# Editing an antibody Fv against a cupin type-2 domain-containing protein

The target is a cupin type-2 domain-containing protein: MTEPKIFAHAGQGAWTLTPDGNRRRVLLSTDELMMVEFGFDKGGVGALHSHPHVQASYVAEGRFEVTIDGRTEIVETGGSFIVPSGLVHGVKALEAGRLVDSFTPHRADFLA

The starting Fv, with each chain numbered sequentially: VH: EVQLVQSGAEVKKPGESLKISCKGSGYTFTDDNIGWVRQMPGKGLEWMGIISPLLLKARYSPSFQGQVTISADKSITTAYLQWSSLKASDTAMYYCARDKMSDEMQAYDLWGQGTLVTVSS VL: DIVMTQTPLSSPVTLGQPASISCRSSQSLHPISDRIFLSWLQQRPGQPPRLLIYEASNRFSGVPDRFSGSGAGTDFTLKISRVEAEDVGVYYCMQELATPHTFGGGTKVEIK

Here is the predicted structure of the unmutated complex.
Amino acid sequence: MTEPKIFAHAGQGAWTLTPDGNRRRVLLSTDELMMVEFGFDKGGVGALHSHPHVQASYVAEGRFEVTIDGRTEIVETGGSFIVPSGLVHGVKALEAGRLVDSFTPHRADFLA
Amino acid sequence: EVQLVQSGAEVKKPGESLKISCKGSGYTFTDDNIGWVRQMPGKGLEWMGIISPLLLKARYSPSFQGQVTISADKSITTAYLQWSSLKASDTAMYYCARDKMSDEMQAYDLWGQGTLVTVSS
Amino acid sequence: DIVMTQTPLSSPVTLGQPASISCRSSQSLHPISDRIFLSWLQQRPGQPPRLLIYEASNRFSGVPDRFSGSGAGTDFTLKISRVEAEDVGVYYCMQELATPHTFGGGTKVEIK
């Protein structure tokens, strides 16, 4: 059983293109919790979807139009939002930006 | 074969408890949610709530909050719907359904055969 | 709650003729992407519901091509190009954008 990586320094990790045209990279993961960075160009859309994992998101940079469970709000740099399990959610980047998302449990589908 | 199989029909009296089951097979049970839907005799479909088998967390329609309990046991890939005290107005057909969650499809794509619950004096 | 209003309540149809069923939502079902969380279900007499159309216009596996879905925003339509005897039943639209997930009131299709 491999010990989990517990530190991630700036610039580490390769970007993966997402199906909706954005970028992601897994920063850190245990079975219980995963931290992922998503990168967006202006106008980029994180398509509406759902998953069983609880997601907490922090806006590291930019301005996002965020929809959760049919309700839409703008969240800017330094703001955050949380998506309880199974709720439909998505984002539109109003400016180029970055989200740092945490998932519990980890997104096994993001690990190659 | 991918399927949801529900427990058999029930005939109960008001005030009795009941727990009905929905067993999933042929897919990874924790990948998708299980919803419960009521259909009263001769009526349409009503969403009761949904459970994440991954987190064992349920969410209820406001109309059913506090009226039923939705639970799951992921070790036997089974979801449950349960009443602590049945009323005659609980007489209905109850369906479980898988809420498929993927980038390619979001829909209730798999339905159990239904469990008829009859509550009468 | 998102209210789904379905018309007509009953659609008696001559065998081989088309049927058209309308569904309206109280709010847009695709606020930030082109994914539309609207499904059509068929419930034949004495049977559980089954999925026909997902995301407004996609036929589910095994569904005949005489069934088609269309629409966007708040207005959606299910069409059956040539009704067959096996199409008798009640048809429901439902939305999954927001919890509670909600159904239309149903449309009974019958052969006259």

All structures and effects described here are computed predictions, and real binding may differ.

## Design 1: light-chain Leu97Asp

With light-chain Leu97Asp, the binder is predicted to hold the target less firmly. In CDR-L3, leucine rests against target Gly70, whereas aspartate only grazes that area, and light-chain Pro31 also loses contact with target Leu48. A carboxylate is probably a poor neighbour for the target's hydrophobic Leu48 and Val88 and its acidic Asp69. The starting Fv remains the working design.

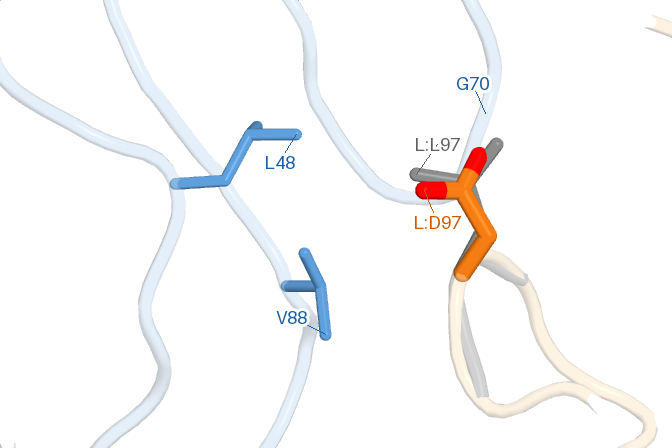
Light-chain Leu97Asp, with the old side chain in gray, the new one in orange, and target Leu48, Gly70 and Val88 in blue. The close-ups each come from a single predicted structure, whose polar contacts are dashed; the text goes by what most predictions agree on, which may be fewer bonds.

## Design 2: light-chain Arg35Gly and Leu97Phe

When introduced together, light-chain Arg35Gly and Leu97Phe impair predicted binding. Phenylalanine keeps the contact with target Gly70 and adds Leu48, Thr67 and Val88. But glycine in CDR-L1 gives up arginine's hydrogen bond to the target Leu48 backbone, and light-chain Gln27 and Pro31 lose their contacts too. These losses may outweigh the extra packing, though neither edit can be blamed alone. Both are dropped.

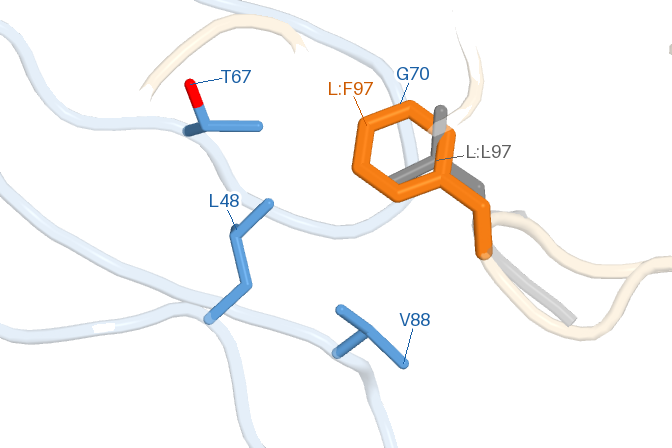
Light-chain Leu97Phe with target Leu48, Thr67, Gly70 and Val88.

## Design 3: light-chain His30Gln and Pro31Thr

For light-chain His30Gln and Pro31Thr, the prediction is that binding holds about level. Neither histidine nor glutamine at position 30 of CDR-L1 touches the target consistently. Threonine loosens proline's contact with target Leu48, which suggests that this contact contributes little. The working design is unchanged.

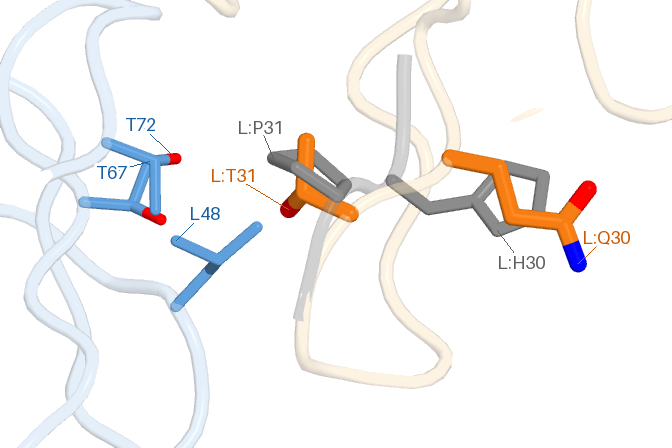
Light-chain His30Gln and Pro31Thr with target Leu48, Thr67 and Thr72.

## Design 4: heavy-chain Met101Ser and light-chain Ala98Leu

With heavy-chain Met101Ser and light-chain Ala98Leu, the binder is expected to hold the target far less firmly. Beforehand, the CDR-H3 methionine lies against target His51 and Pro52, and the CDR-L3 alanine against target Asp69. The edited Fv cannot be placed reliably on the target, so there are no new contacts to read. Losing methionine's hydrophobic reach is a plausible cause, but leucine may contribute. Neither edit is kept.

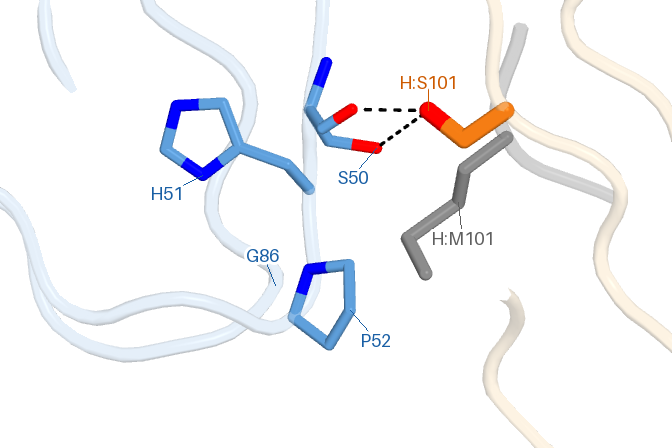
Heavy-chain Met101Ser with target Ser50, His51, Pro52 and Gly86.

## Design 5: light-chain Gln27Asp and Leu97Asp

Introducing light-chain Gln27Asp and Leu97Asp impairs modelled binding. The shorter aspartate at 27 in CDR-L1 loses glutamine's hydrogen bond to the target Gly70 backbone, and the one at 97 again gives up leucine's packing there. Light-chain Ser33 picks up target Leu48, apparently too little to compensate. The pair is discarded.

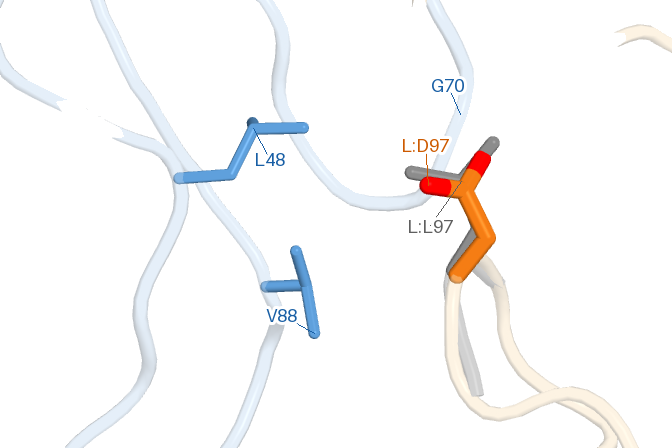
Light-chain Leu97Asp with target Leu48, Gly70 and Val88.

## Design 6: heavy-chain Ser102Phe and light-chain Phe37Leu

For heavy-chain Ser102Phe and light-chain Phe37Leu, the computed result is that binding improves. Serine in CDR-H3 has no lasting contact, but phenylalanine lies against target His51, Pro52, His53 and Arg107, and its backbone hydrogen-bonds to that of target Ser50. Histidine and proline rings make good partners for an aromatic side chain.

In CDR-L1, leucine retains phenylalanine's contacts with target Leu48 and Val88, while light-chain Leu97 now reaches Leu48 too. The new ring looks like the main contributor, although the edits are not separated. This becomes the working design.

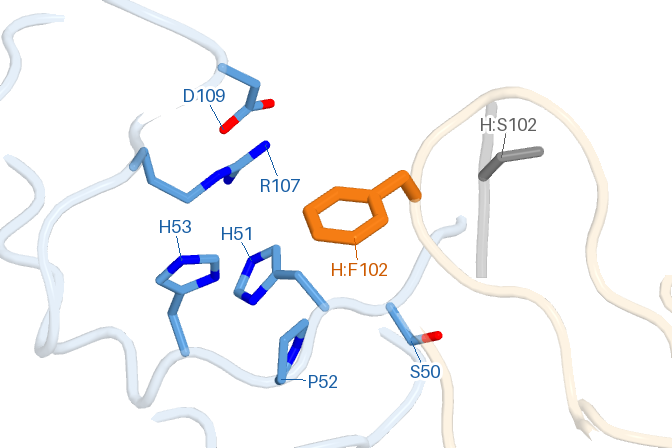
Heavy-chain Ser102Phe with target Ser50, His51, Pro52, His53 and Arg107.

## Design 7: heavy-chain Phe102Ser and light-chain Pro31Leu

With heavy-chain Phe102Ser and light-chain Pro31Leu, the predicted hold on the target weakens. Returning to serine removes the backbone bond to target Ser50 and all the ring's packing. Leucine at light-chain 31 touches target Gly70, where proline touches Thr67. The result fits an important role for the phenylalanine, though leucine could also cost something. The working design stands.

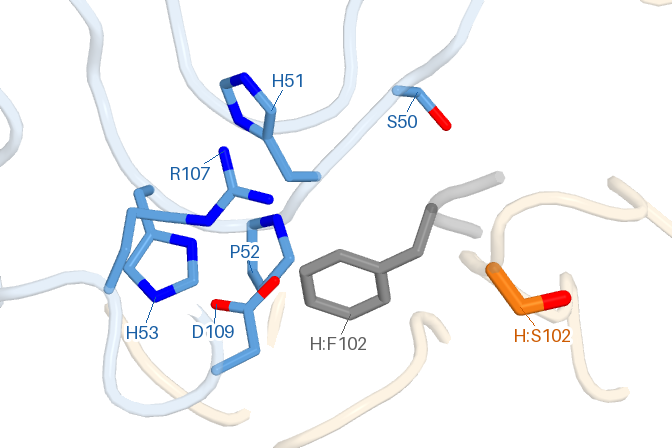
Heavy-chain Phe102Ser with target Ser50 through His53 and Arg107.

## Design 8: heavy-chain Phe102Asn and light-chain Arg35Ser

When made in the working design, heavy-chain Phe102Asn and light-chain Arg35Ser impair expected binding. Asparagine merely brushes target Ser50, leaving the histidine and proline patch without its aromatic partner. Serine loses arginine's packing and hydrogen bond at target Leu48. Both replacements seem too small to do the old jobs, and neither is carried forward.

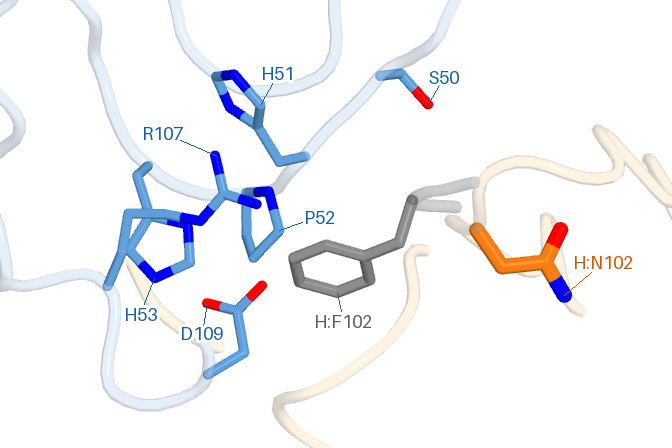
Heavy-chain Phe102Asn with target Ser50 through His53 and Arg107.

## Design 9: heavy-chain Lys57Tyr and light-chain Ile32His

For heavy-chain Lys57Tyr and light-chain Ile32His, the prediction is that binding improves. Tyrosine in CDR-H2 keeps lysine's contact with target Ser85 and extends it to Pro84. In CDR-L1, isoleucine offers only packing, against target Leu48, Glu65, Thr67, Gly90 and Val91. Histidine lies against target Glu65, Thr67, Val91 and Lys92 and hydrogen-bonds to Glu65 and Thr67, so it probably suits these partly polar strands better.

Nearby, light-chain Asp34 gains contact with target Val45 and Ala47. Either edit could drive the gain, and both join the working design.

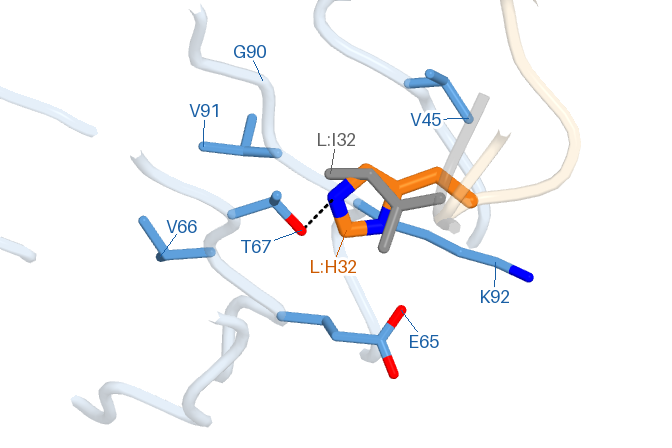
Light-chain Ile32His with target Glu65, Thr67, Gly90, Val91 and Lys92.

## Design 10: heavy-chain Ser52Thr and light-chain Ala98Lys

With heavy-chain Ser52Thr and light-chain Ala98Lys, the binder is predicted to hold the target about as firmly. Threonine in CDR-H2 trades serine's hydrogen bond to target Ser85 for packing against Pro52. Lysine settles against target Asp69 and Gly70, which alanine only skims, but forms no salt bridge. The effects may be small or may cancel, and neither edit is adopted.

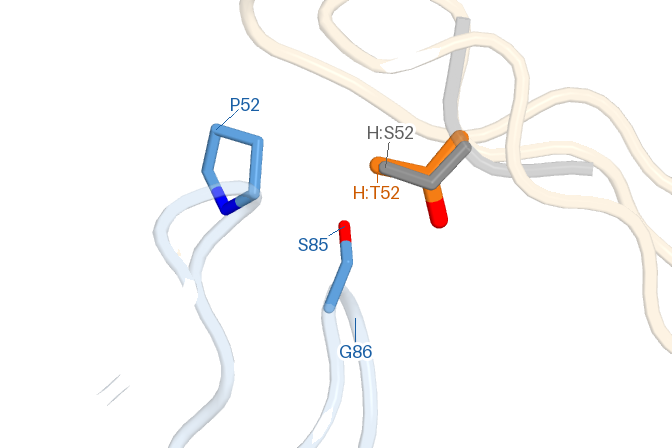
Heavy-chain Ser52Thr with target Pro52, Ser85 and Gly86.

## Design 11: heavy-chain Leu55Ala and Phe102Asp

Introduced together, heavy-chain Leu55Ala and Phe102Asp impair computed binding. Position 55 in CDR-H2 makes only glancing contact as either residue. Aspartate at 102 loses the backbone bond to target Ser50 and the packing along His51, Pro52 and His53, which is the likelier cause. Its charge finds no stable partner despite target Arg107 nearby. Both edits are dropped.

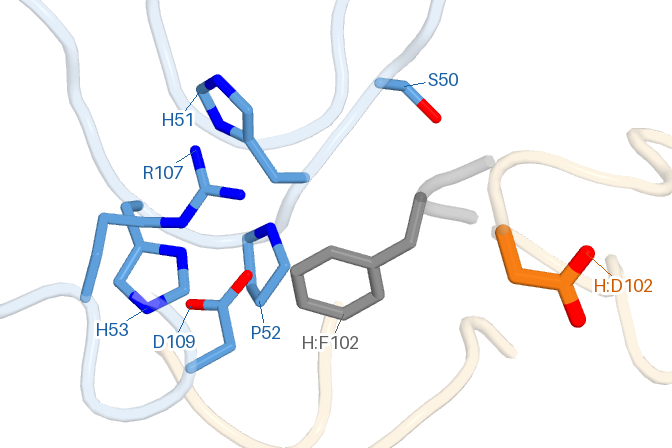
Heavy-chain Phe102Asp with target Ser50 through His53, Arg107 and Asp109.

## Design 12: heavy-chain Ser52Arg

For heavy-chain Ser52Arg alone, predicted binding worsens sharply. Arginine touches target Pro52 but loses the hydrogen bond to Ser85. Threonine makes that same trade in a design that holds level, so bulk or charge is the more likely problem. Consistent with that, heavy-chain Leu54, Tyr57 and Met105 come away from target Pro105, Ser85 and His49, respectively. Serine stays.

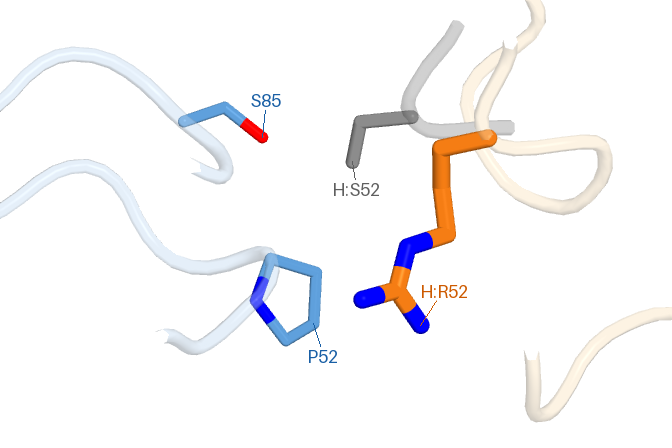
Heavy-chain Ser52Arg with target Pro52 and Ser85.

## Design 13: heavy-chain Met101Trp and light-chain Thr99Leu

With heavy-chain Met101Trp and light-chain Thr99Leu, the modelled binder holds the target less firmly. Tryptophan covers target Ser50, His51 and Pro52 as methionine does and adds Gly86, but heavy-chain Ser52 and Leu54 lose their links to target Ser85 and Pro105. In CDR-L3, leucine touches target Leu87 and keeps the backbone bond to Asp69, yet lacks threonine's hydroxyl for bonding to that residue. Crowding, the missing hydroxyl or both could be responsible, and the pair is set aside.

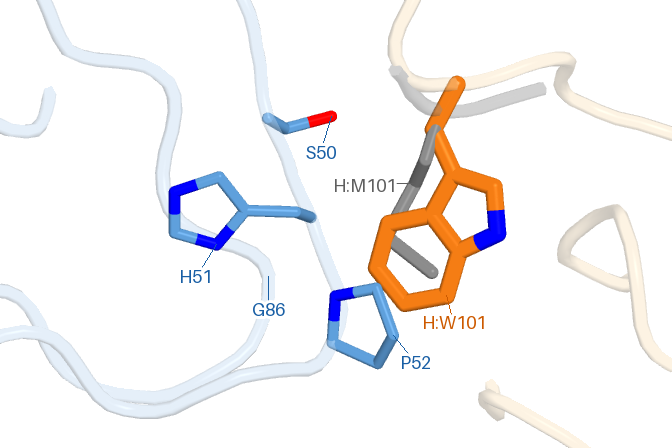
Heavy-chain Met101Trp with target Ser50, His51, Pro52 and Gly86.

## Design 14: heavy-chain Phe102Ser and light-chain His32Ile

When put into the working design, heavy-chain Phe102Ser and light-chain His32Ile impair predicted binding. Serine again lets go of the target loop from Ser50 to His53. Isoleucine still packs broadly, but its side chain cannot hydrogen-bond to target Glu65 or Thr67. This double reversion supports keeping phenylalanine and histidine without showing what each is worth, and both remain.

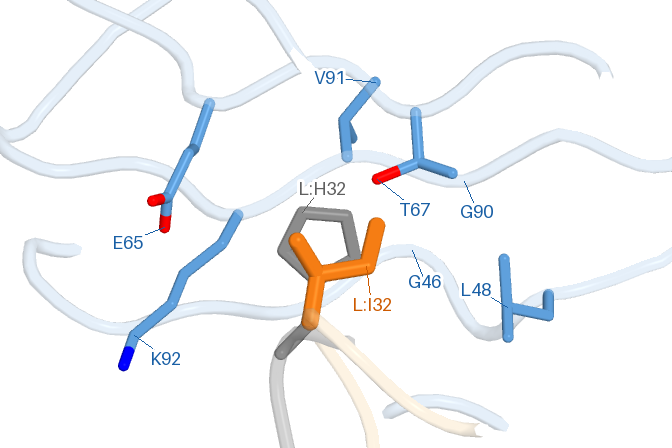
Light-chain His32Ile with target Leu48, Glu65, Thr67, Gly90 and Val91.

## Design 15: heavy-chain Asn33Gln

For heavy-chain Asn33Gln, the expectation is that binding improves. Asparagine in CDR-H1 hardly reaches target Gly86, while glutamine rests against it and hydrogen-bonds to its backbone. The extra methylene apparently brings the same amide group within range. As the only edit, it earns the credit and enters the working design.

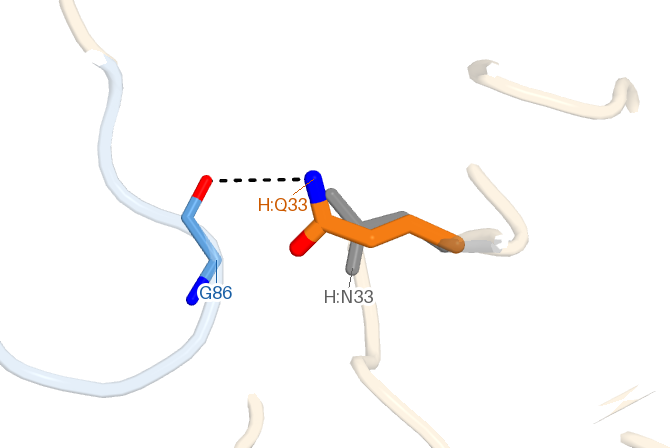
Heavy-chain Asn33Gln with target Gly86.

## Design 16: light-chain Ala98Gly

With light-chain Ala98Gly, the binder is predicted to hold the target about as firmly as before. Both residues only skim target Asp69 and Gly70, so the methyl group seems to add little. The working design keeps alanine.

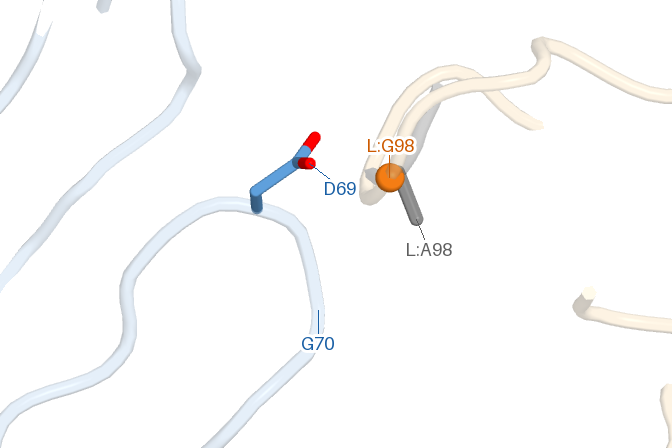
Light-chain Ala98Gly with target Asp69 and Gly70.

## Design 17: heavy-chain Ser52Met and Met101Trp

Introducing heavy-chain Ser52Met and Met101Trp impairs modelled binding. Methionine at 52 replaces the hydrogen bond to target Ser85 with packing against Ser85 and Gly86, while tryptophan keeps the existing contacts with target Ser50 through Pro52. Heavy-chain Gln33 loses its grip on target Gly86, and heavy-chain Tyr57 leaves target Pro84. The larger side chains may be displacing their neighbours, and neither is kept.

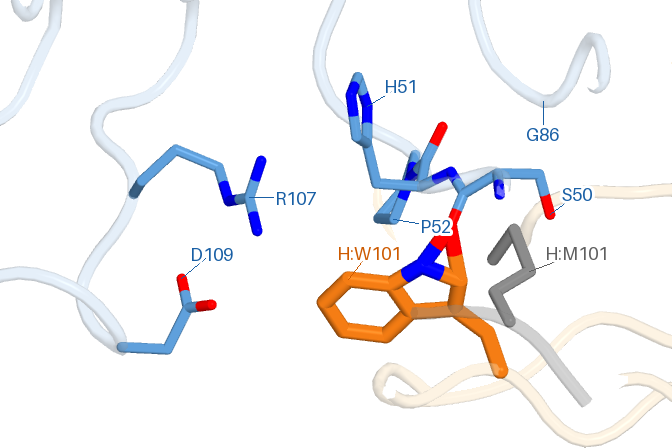
Heavy-chain Met101Trp with target Ser50, His51, Pro52, Gly86 and Arg107.

## The final design

The best design overall is design 15, which is predicted to bind far better than the starting Fv and has a confidently modelled interface. It carries heavy-chain Asn33Gln, Lys57Tyr and Ser102Phe, plus light-chain Ile32His and Phe37Leu.

Its sequence: VH: EVQLVQSGAEVKKPGESLKISCKGSGYTFTDDQIGWVRQMPGKGLEWMGIISPLLLYARYSPSFQGQVTISADKSITTAYLQWSSLKASDTAMYYCARDKMFDEMQAYDLWGQGTLVTVSS VL: DIVMTQTPLSSPVTLGQPASISCRSSQSLHPHSDRILLSWLQQRPGQPPRLLIYEASNRFSGVPDRFSGSGAGTDFTLKISRVEAEDVGVYYCMQELATPHTFGGGTKVEIK

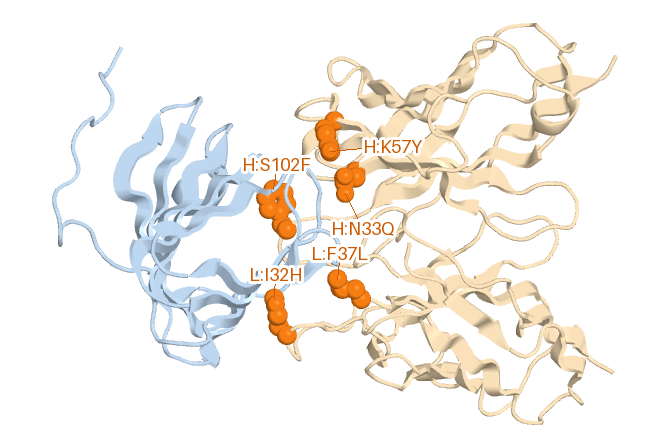
The final complex, with the target in pale blue, the binder in pale orange, and side chains that differ from the start as orange spheres.

## What this target wants from a binder

At the target loop from Ser50 to His53, the predictions favor a flexible hydrophobic residue beside an aromatic one: heavy-chain Met101 and Phe102. Around target Pro84 to Gly86, they favor an amide with enough reach at heavy-chain 33, a small hydroxyl-bearing residue at 52 and tyrosine at 57.

On the light chain, they favor His32 for hydrogen bonds to target Glu65 and Thr67, and hydrophobic Leu37 and Leu97 around target Leu48. Light-chain Gln27, Arg35 and Thr99 supply polar anchors to the target's Gly70 backbone, Leu48 backbone and Asp69, respectively. Light-chain positions 30, 31 and 98 tolerate some changes.

The predictions argue against bulky residues at heavy-chain 52, serine or tryptophan at 101, small polar or acidic residues at 102, and aspartate at light-chain 97. Extra packing tends not to pay when existing hydrogen bonds are lost. The evidence is most direct for heavy-chain 33 and 52 and light-chain 97 and 98, where single edits isolate the effect; the other preferences are inferred from paired edits and their contacts.